# Side-chain edits in a minibinder against cobalt-precorrin-7 C(5)-methyltransferase

The target is cobalt-precorrin-7 C(5)-methyltransferase from Salmonella typhi.

Target sequence: MLTVVGMGPAGRHLMTPAALEAIDHADALAGGKRHLAQFPAFGGERFTLGADIGALLSWIAARRDKGIVVLASGDPLFYGIGTRLVAHFGIEQVRIIPGISAVQYLCAQAGIDMNDMWLTSSHGRCVSFEQLANHRKVAMVTDARCGPREIARELVARGKGHRLMVIGENLAMENERIHWLPVSAVNADYEMNAVVILDER

Starting binder sequence: MSYSDYLSANATAEEKEAWGRAYLIDNGITDPEELDGIFAGADLAAAPVEFLKEDLSIVVFEAFQ

Modelled complex:
């Protein structure tokens, strides 16, 4: 049985009991190095996610008779390894245990209503800046290649510099920072972050 | 202008790893031992550039909570 569990934003206190129980009953555990390090007492087989995702897929396929848990940041179906595993194995072969996404956590910390929110990501590729500009409320995760500064420049070019960008750095970690800036004022680099783009509060 | 990259579709395995290391470092994975582990055993010569970019974006996403 292949199960993908959402870890939530950080730390075990934001994981669901269902995720923790699935991990406790697993024969094998896969995930990023820092995720696996949260379970040092786990005695089964381990697979550390690396640059070759195909190796993970083969490792899973060779263990069809085992209870496998794959650890995913935030929620498994909001970008990352969970969506890749569902696409490869099919939804009927993958059990999903949800977690608190980085965007959901940012909205909670910032007091932002998530209704009618367009969810996207710029991890590893550029988003549609026309779609970003045309949605009243957008939430996304970003990376260094297409982060808040790049997104802000593209929104300014489309006449949206007046909108607000809410930037959550290192969410749920000790060095968490939350910024409220006009899009036109966003001109810095940020550590790992999620953003919400909206009109006035 | 696209921010996206300067990695040729004809990049060598060495060029792919150098690009990948720079991408990971830009995203906050700076420990050399961790970087070495991420690339250990990867067949970069066989990896199409677009698949490598996608795979490394997942590695970054799953490295931070």
């Amino acid at each position: 049985m292949l199960t993908v569990v959402g870890m939530g934003p950080a730390g075990r206190h934001l994981m669901t009991p269902a995720a923790l129980e699935a991990i406790d009953h697993a024969d094998a555990l896969a995930g990023g190095k820092r995720h696996l390090a949260q379970f040092p007492a786990f005695g089964g087989e381990r697979f550390t996610l690396g640059a070759d995702i195909g190796a993970l897929l083969s490792w899973i396929a060779a263990r069809r008779d085992k209870g496998i848990v794959v650890l995913a940041s935030g929620d498994p179906l909001f970008y990352g390894i969970g969506t890749r595993l569902v696409a490869h194995f099919g939804i009927e072969q993958v059990r999903i245990i949800p977690g608190i996404s980085a965007v959901q956590y940012l909205c909670a910390q910032a007091g932002i209503d998530m209704n009618d929110m367009w969810l996207t990501s710029s991890h590893g590729r550029c988003v549609s800046f026309e779609q970003l500009a045309n949605h009243r409320k957008v939430a996304m995760v970003t990376d260094a290649r297409c982060g808040p500064r790049e997104i802000a420049r593209e929104l300014v070019a489309r006449g949206k510099g007046h909108r607000l960008m809410v930037i959550g750095e290192n969410l749920a970690m000790e060095n968490e920072r939350i910024h409220w800036l006009p899009v036109s004022a966003v001109n810095a680099d940020y550590e790992m972050n999620a953003v919400v783009i909206l009109d006035e509060r | 202008m696209s921010y996206s990259d300067y990695l040729s579709a004809n990049a060598t395995a060495e060029e792919k790893e150098a690009w990948g290391r720079a991408y990971l470092i830009d995203n906050g994975i700076t420990d050399p031992e961790e970087l070495d582990g991420i690339f250990a055993g990867a067949d970069l010569a066989a990896a199409p550039v677009e698949f490598l970019k996608e795979d490394l974006s997942i590695v970054v996403f799953e490295a931070f909570q």

All structures and outcomes here are computed rather than measured, so they may be mistaken.

## Candidate 1: V59I

Q: What does V59I, in the binder's third helix, do to the starting design?

A: It is predicted to be neutral. Binder Val59 rests against target Gly50, and the larger isoleucine also reaches target Leu49, with no evident benefit. The starting design remains the parent, meaning the best design so far.

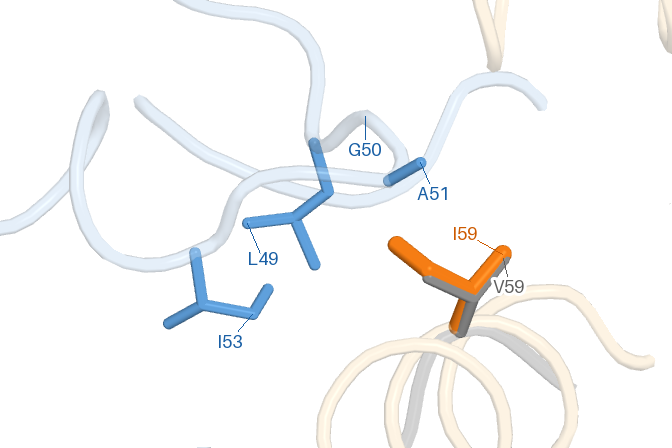
V59I, with the old side chain gray, the new one orange, and target Leu49, Gly50, Ala51 and Ile53 blue. These views use one predicted model apiece and draw its polar contacts as dashes; the text goes by what most predictions agree on, which may be fewer bonds.

## Candidate 2: I58L and F61Y

Q: How do I58L and F61Y fare together in the same helix?

A: The candidate ranks about level with the parent, which stays. Binder Leu58 keeps target Gly80, Ile81 and Arg84 but loses Ile53. Binder Tyr61 preserves the ring's packing and adds hydrogen bonds to target His123 and the Phe78 backbone.

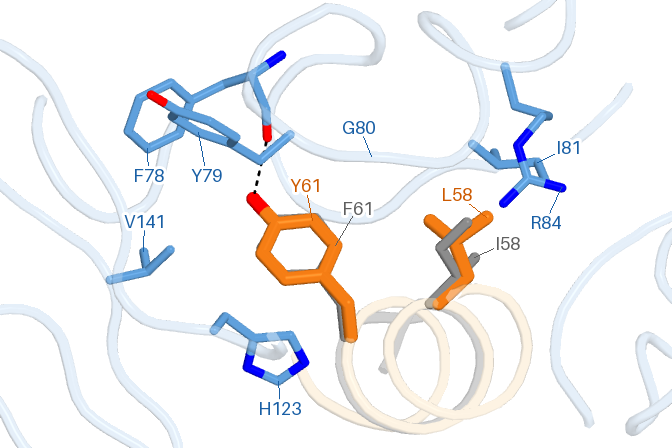
I58L and F61Y among target Phe78, Tyr79, Ile81, Arg84 and His123.

## Candidate 3: D55Q, I58L and F61Y

Q: What if D55Q joins I58L and F61Y in the third helix?

A: Computed binding hardly moves, and none is kept. Binder Gln55 trades aspartate's salt bridge with target Arg84 for a hydrogen bond to the target's Gly50 backbone and contact with Ala51. Binder Leu58 now misses both target Ile53 and Arg84, so gains and losses may cancel.

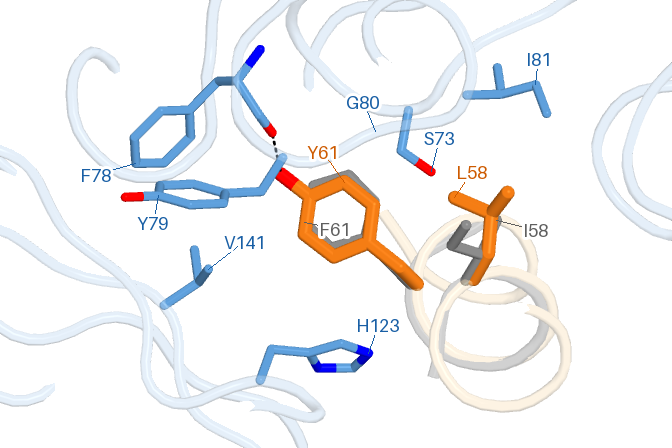
I58L and F61Y near target Ser73, Phe78, Tyr79, Ile81 and His123.

## Candidate 4: D55N and Q65H

Q: What follows from pairing D55N with Q65H at the binder's C-terminus?

A: Computed binding goes up, and this becomes the parent. Binder Asn55 still touches target Ile53, replaces the Arg84 salt bridge with a hydrogen bond, and adds another to the target's Ala51 backbone. Its amide can both donate and accept, which may suit this spot. Binder residue 65 shifts from target Pro9 and Ala10 to Met192. Either edit could be responsible.

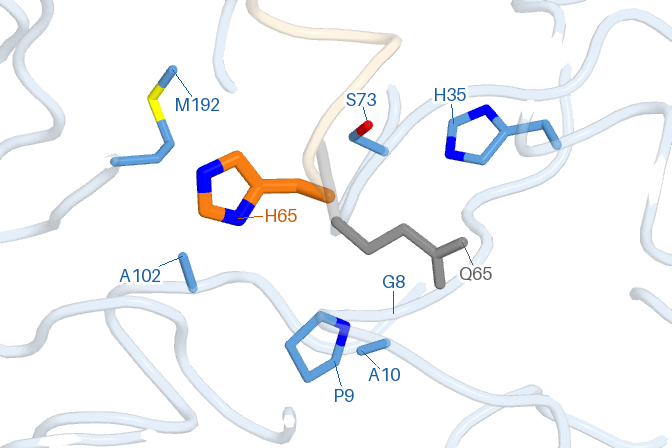
Q65H beside target Pro9, Ala10, His35 and Met192.

## Candidate 5: A42R and H65L

Q: How do the loop edits A42R and H65L compare with the parent?

A: They are predicted to be severely damaging and are dropped. In the parent, binder Ala42 only grazes target Ala51 and Asp52, while binder His65 lies against target Met192. The edited binder cannot be placed reliably, so contacts cannot explain the loss or assign it to one edit.

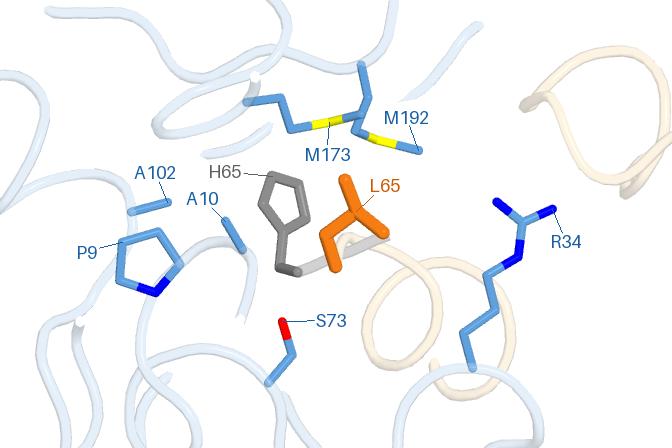
H65L with target Pro9, Ala10, Arg34 and Met192.

## Candidate 6: E62A and H65N

Q: What happens with E62A in the third helix and H65N at the terminus?

A: This candidate ranks far lower and is discarded. Binder Glu62 fits against target Leu49, Ala72 and Ile81, hydrogen bonding to Ser73 and to the Ser73 and Ile81 backbones. Alanine retains only a bond from its own backbone to target His35. Binder Asn65 leaves target Met192 for Met7, Ala10 and His35. Losing the glutamate network is the likely cause, though it is not isolated.

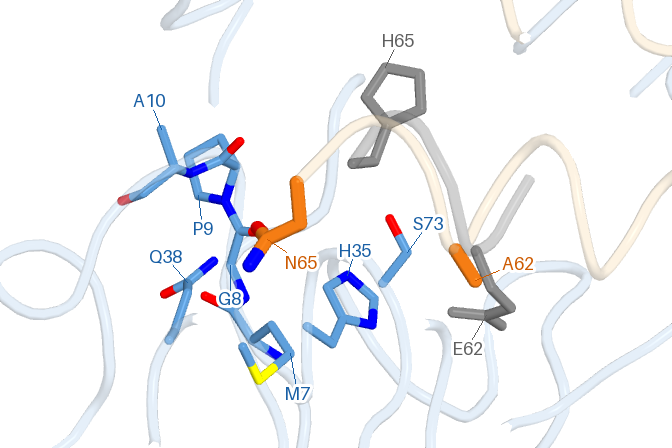
E62A and H65N near target Met7, Ala10, His35 and Ser73.

## Candidate 7: S57A

Q: Does removing a third-helix hydroxyl with S57A matter?

A: The edit is predicted to be tolerated, leaving the parent unchanged. Here both serine and alanine merely brush target His123 and Gly124, suggesting that the hydroxyl contributes little.

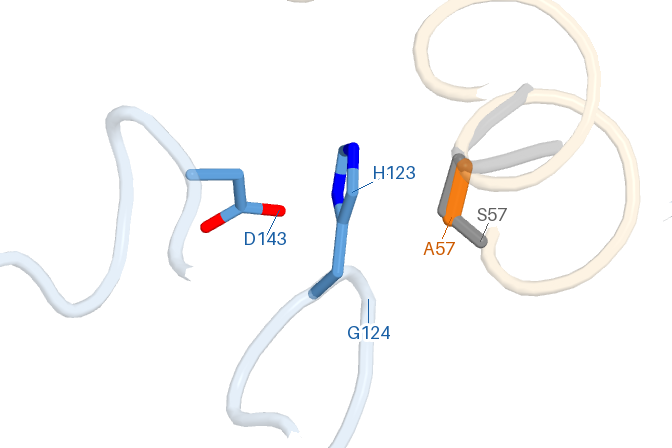
S57A beside target His123, Gly124 and Asp143.

## Candidate 8: D5E

Q: What does D5E do in the binder's N-terminal loop?

A: Computed binding stays about the same, so Asp5 remains. The longer glutamate keeps the salt bridge with target Arg145 and adds one with Arg125, while binder Tyr3 loses contact with target Arg145. Salt bridges from flexible loops often add little, which may apply here.

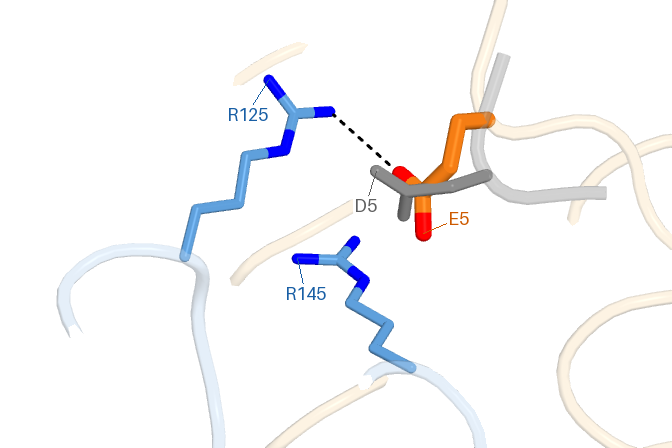
D5E with target Arg125 and Arg145.

## Candidate 9: I58M, E62A and H65F

Q: How does the binder respond to I58M, E62A and H65F near its C-terminal end?

A: Together they are predicted to weaken binding greatly, and none carries forward. Binder Met58 loses target Ile53, while binder Phe65 keeps target Met192 and adds Pro9. Binder Ala62 again lacks glutamate's side-chain hydrogen bonds. E62A is shared with candidate 6, making it the leading suspect.

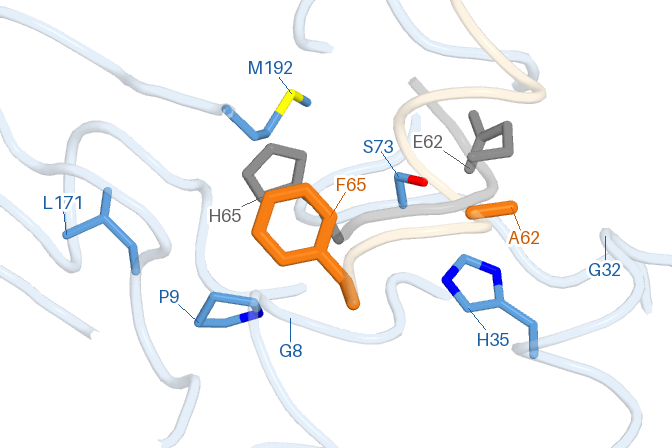
E62A and H65F among target Pro9, His35, Ser73 and Met192.

## Candidate 10: N27R

Q: What comes of adding a positive charge to the first helix with N27R?

A: The ranking is essentially unchanged, and the parent stays. Binder Asn27 hydrogen bonds to the backbone of target Ala144. Arginine instead forms a salt bridge with target Asp143 but sits near the similarly charged Arg145. Binder Tyr23 also loses its hydrogen bond to target Asp143, so the exchange may be even.

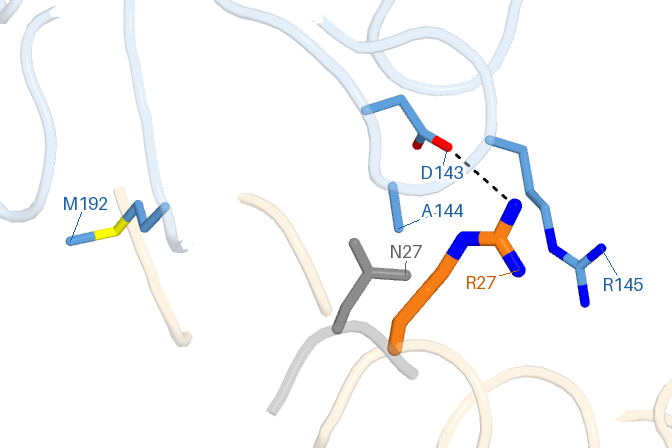
N27R near target Asp143, Ala144 and Arg145.

## Candidate 11: N27R, A47I and S57A

Q: What if N27R and S57A are combined with the loop edit A47I?

A: The combination is predicted to be beneficial, and all three enter the parent. Binder Ile47 packs against target Asp52, where alanine had no lasting contact. Binder Arg27 pairs with target Asp143, and the binder's Ala57 backbone hydrogen bonds to target His123. Since N27R and S57A are each neutral alone, the gain plausibly comes from isoleucine's added bulk or from the edits acting together.

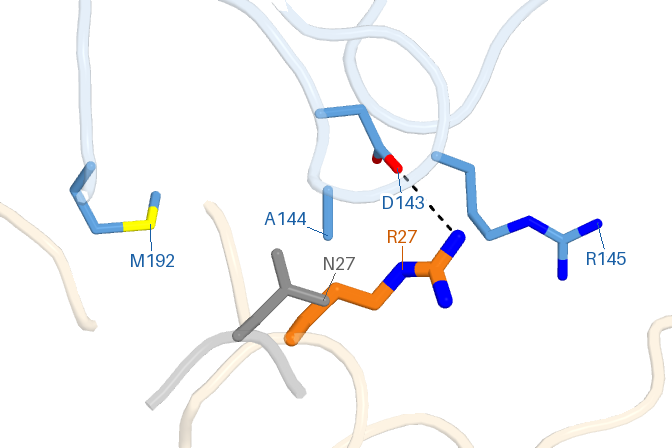
N27R alongside target Asp143, Ala144, Arg145 and Met192.

## Candidate 12: S2R

Q: Does S2R, in the N-terminal loop, alter the picture?

A: Its predicted effect is neutral, and it is not kept. Neither serine nor arginine engages the target consistently from this position.

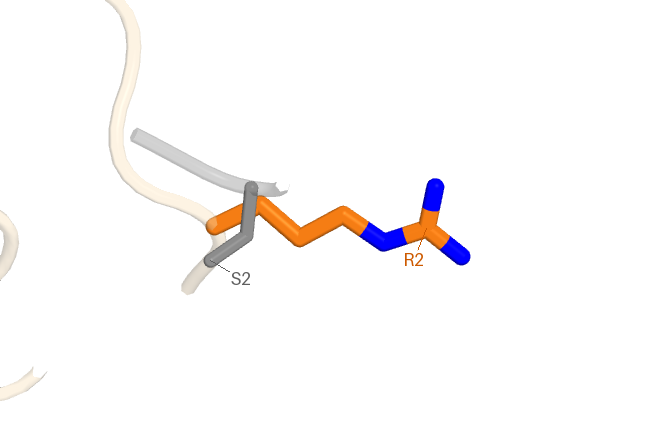
S2R, with no target residue near enough to draw.

## Candidate 13: F51E

Q: How does F51E, swapping a third-helix ring for an acid, turn out?

A: It is predicted to strengthen binding and joins the parent. Binder Phe51 has no persistent target contact, and glutamate only just reaches target Arg84. Longer-range attraction between opposite charges may help, but direct contacts do not explain the gain.

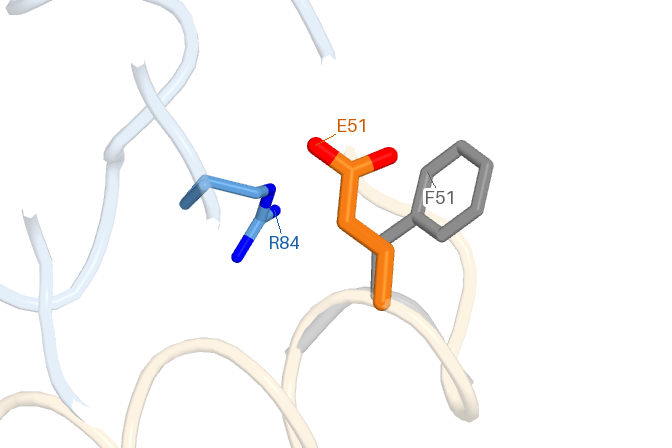
F51E with target Arg84.

## Candidate 14: L52Y

Q: What about L52Y, one position along?

A: It ranks alongside the parent and is set aside. Leucine and tyrosine both only skim target Ala51, so the ring appears to find no extra surface to cover.

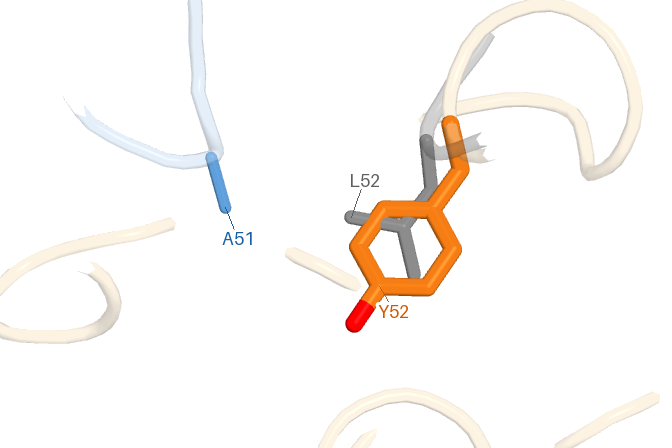
L52Y next to target Ala51.

## Candidate 15: D26E, E54F and H65F

Q: What results from D26E in the first helix, E54F in the third and terminal H65F?

A: Computed binding holds roughly steady, so the parent stands. Binder Glu26 keeps the salt bridge with target Arg145, and binder Phe54 leans on target Arg84, which glutamate scarcely reached. Binder Phe65 adds target Ala102, His123 and Asn193 to histidine's Val141 and Met192 contacts. Losses elsewhere, including binder Asn55's hydrogen bond to target Arg84, may offset the extra packing.

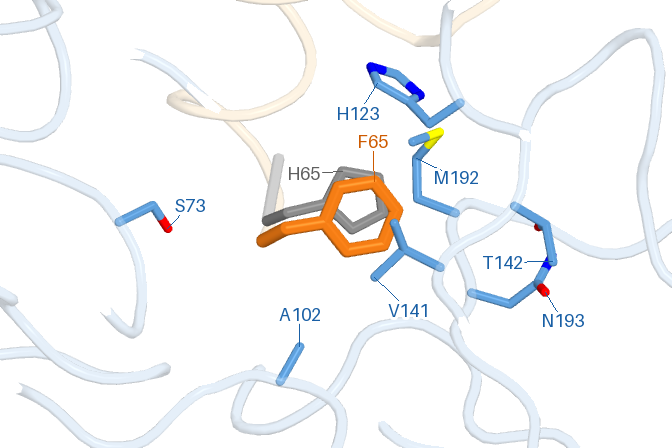
H65F among target Ala102, His123, Val141, Met192 and Asn193.

## The resulting design

Candidate 13 is the best overall and ranks far higher than the start. It carries N27R, A47I, F51E, D55N, S57A and Q65H.

Final binder sequence: MSYSDYLSANATAEEKEAWGRAYLIDRGITDPEELDGIFAGADLAAIPVEELKENLAIVVFEAFH

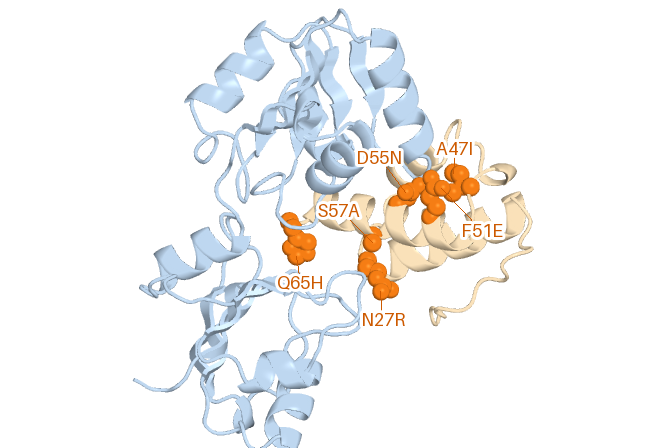
The final complex, with the target pale blue, the binder pale orange and side chains that differ from the start as orange spheres.

## What this target wants from a binder

The predictions favor an interface built on the binder's third helix. Glutamate at 62 hydrogen bonds to target Ser73 and Ile81, an aromatic ring at 61 meets target Tyr79, Gly80 and His123, and aliphatic side chains at 58 and 59 cover target Ile81 and Gly50. Asparagine at 55 and histidine at 65 are favored as a pair, and glutamate is preferred to phenylalanine at 51.

Around this core, binder Ile38 and Phe39 cover target Ala51, while binder Asp26 and Glu34 pair with target Arg145 and Arg34, respectively. Isoleucine at 47, against target Asp52, is favored in company with arginine at 27 and alanine at 57.

The predictions argue against shortening binder Glu62 to alanine, although that edit always comes with others, and against combining A42R with H65L. Extra contacts do not necessarily raise computed binding, especially when existing ones are given up.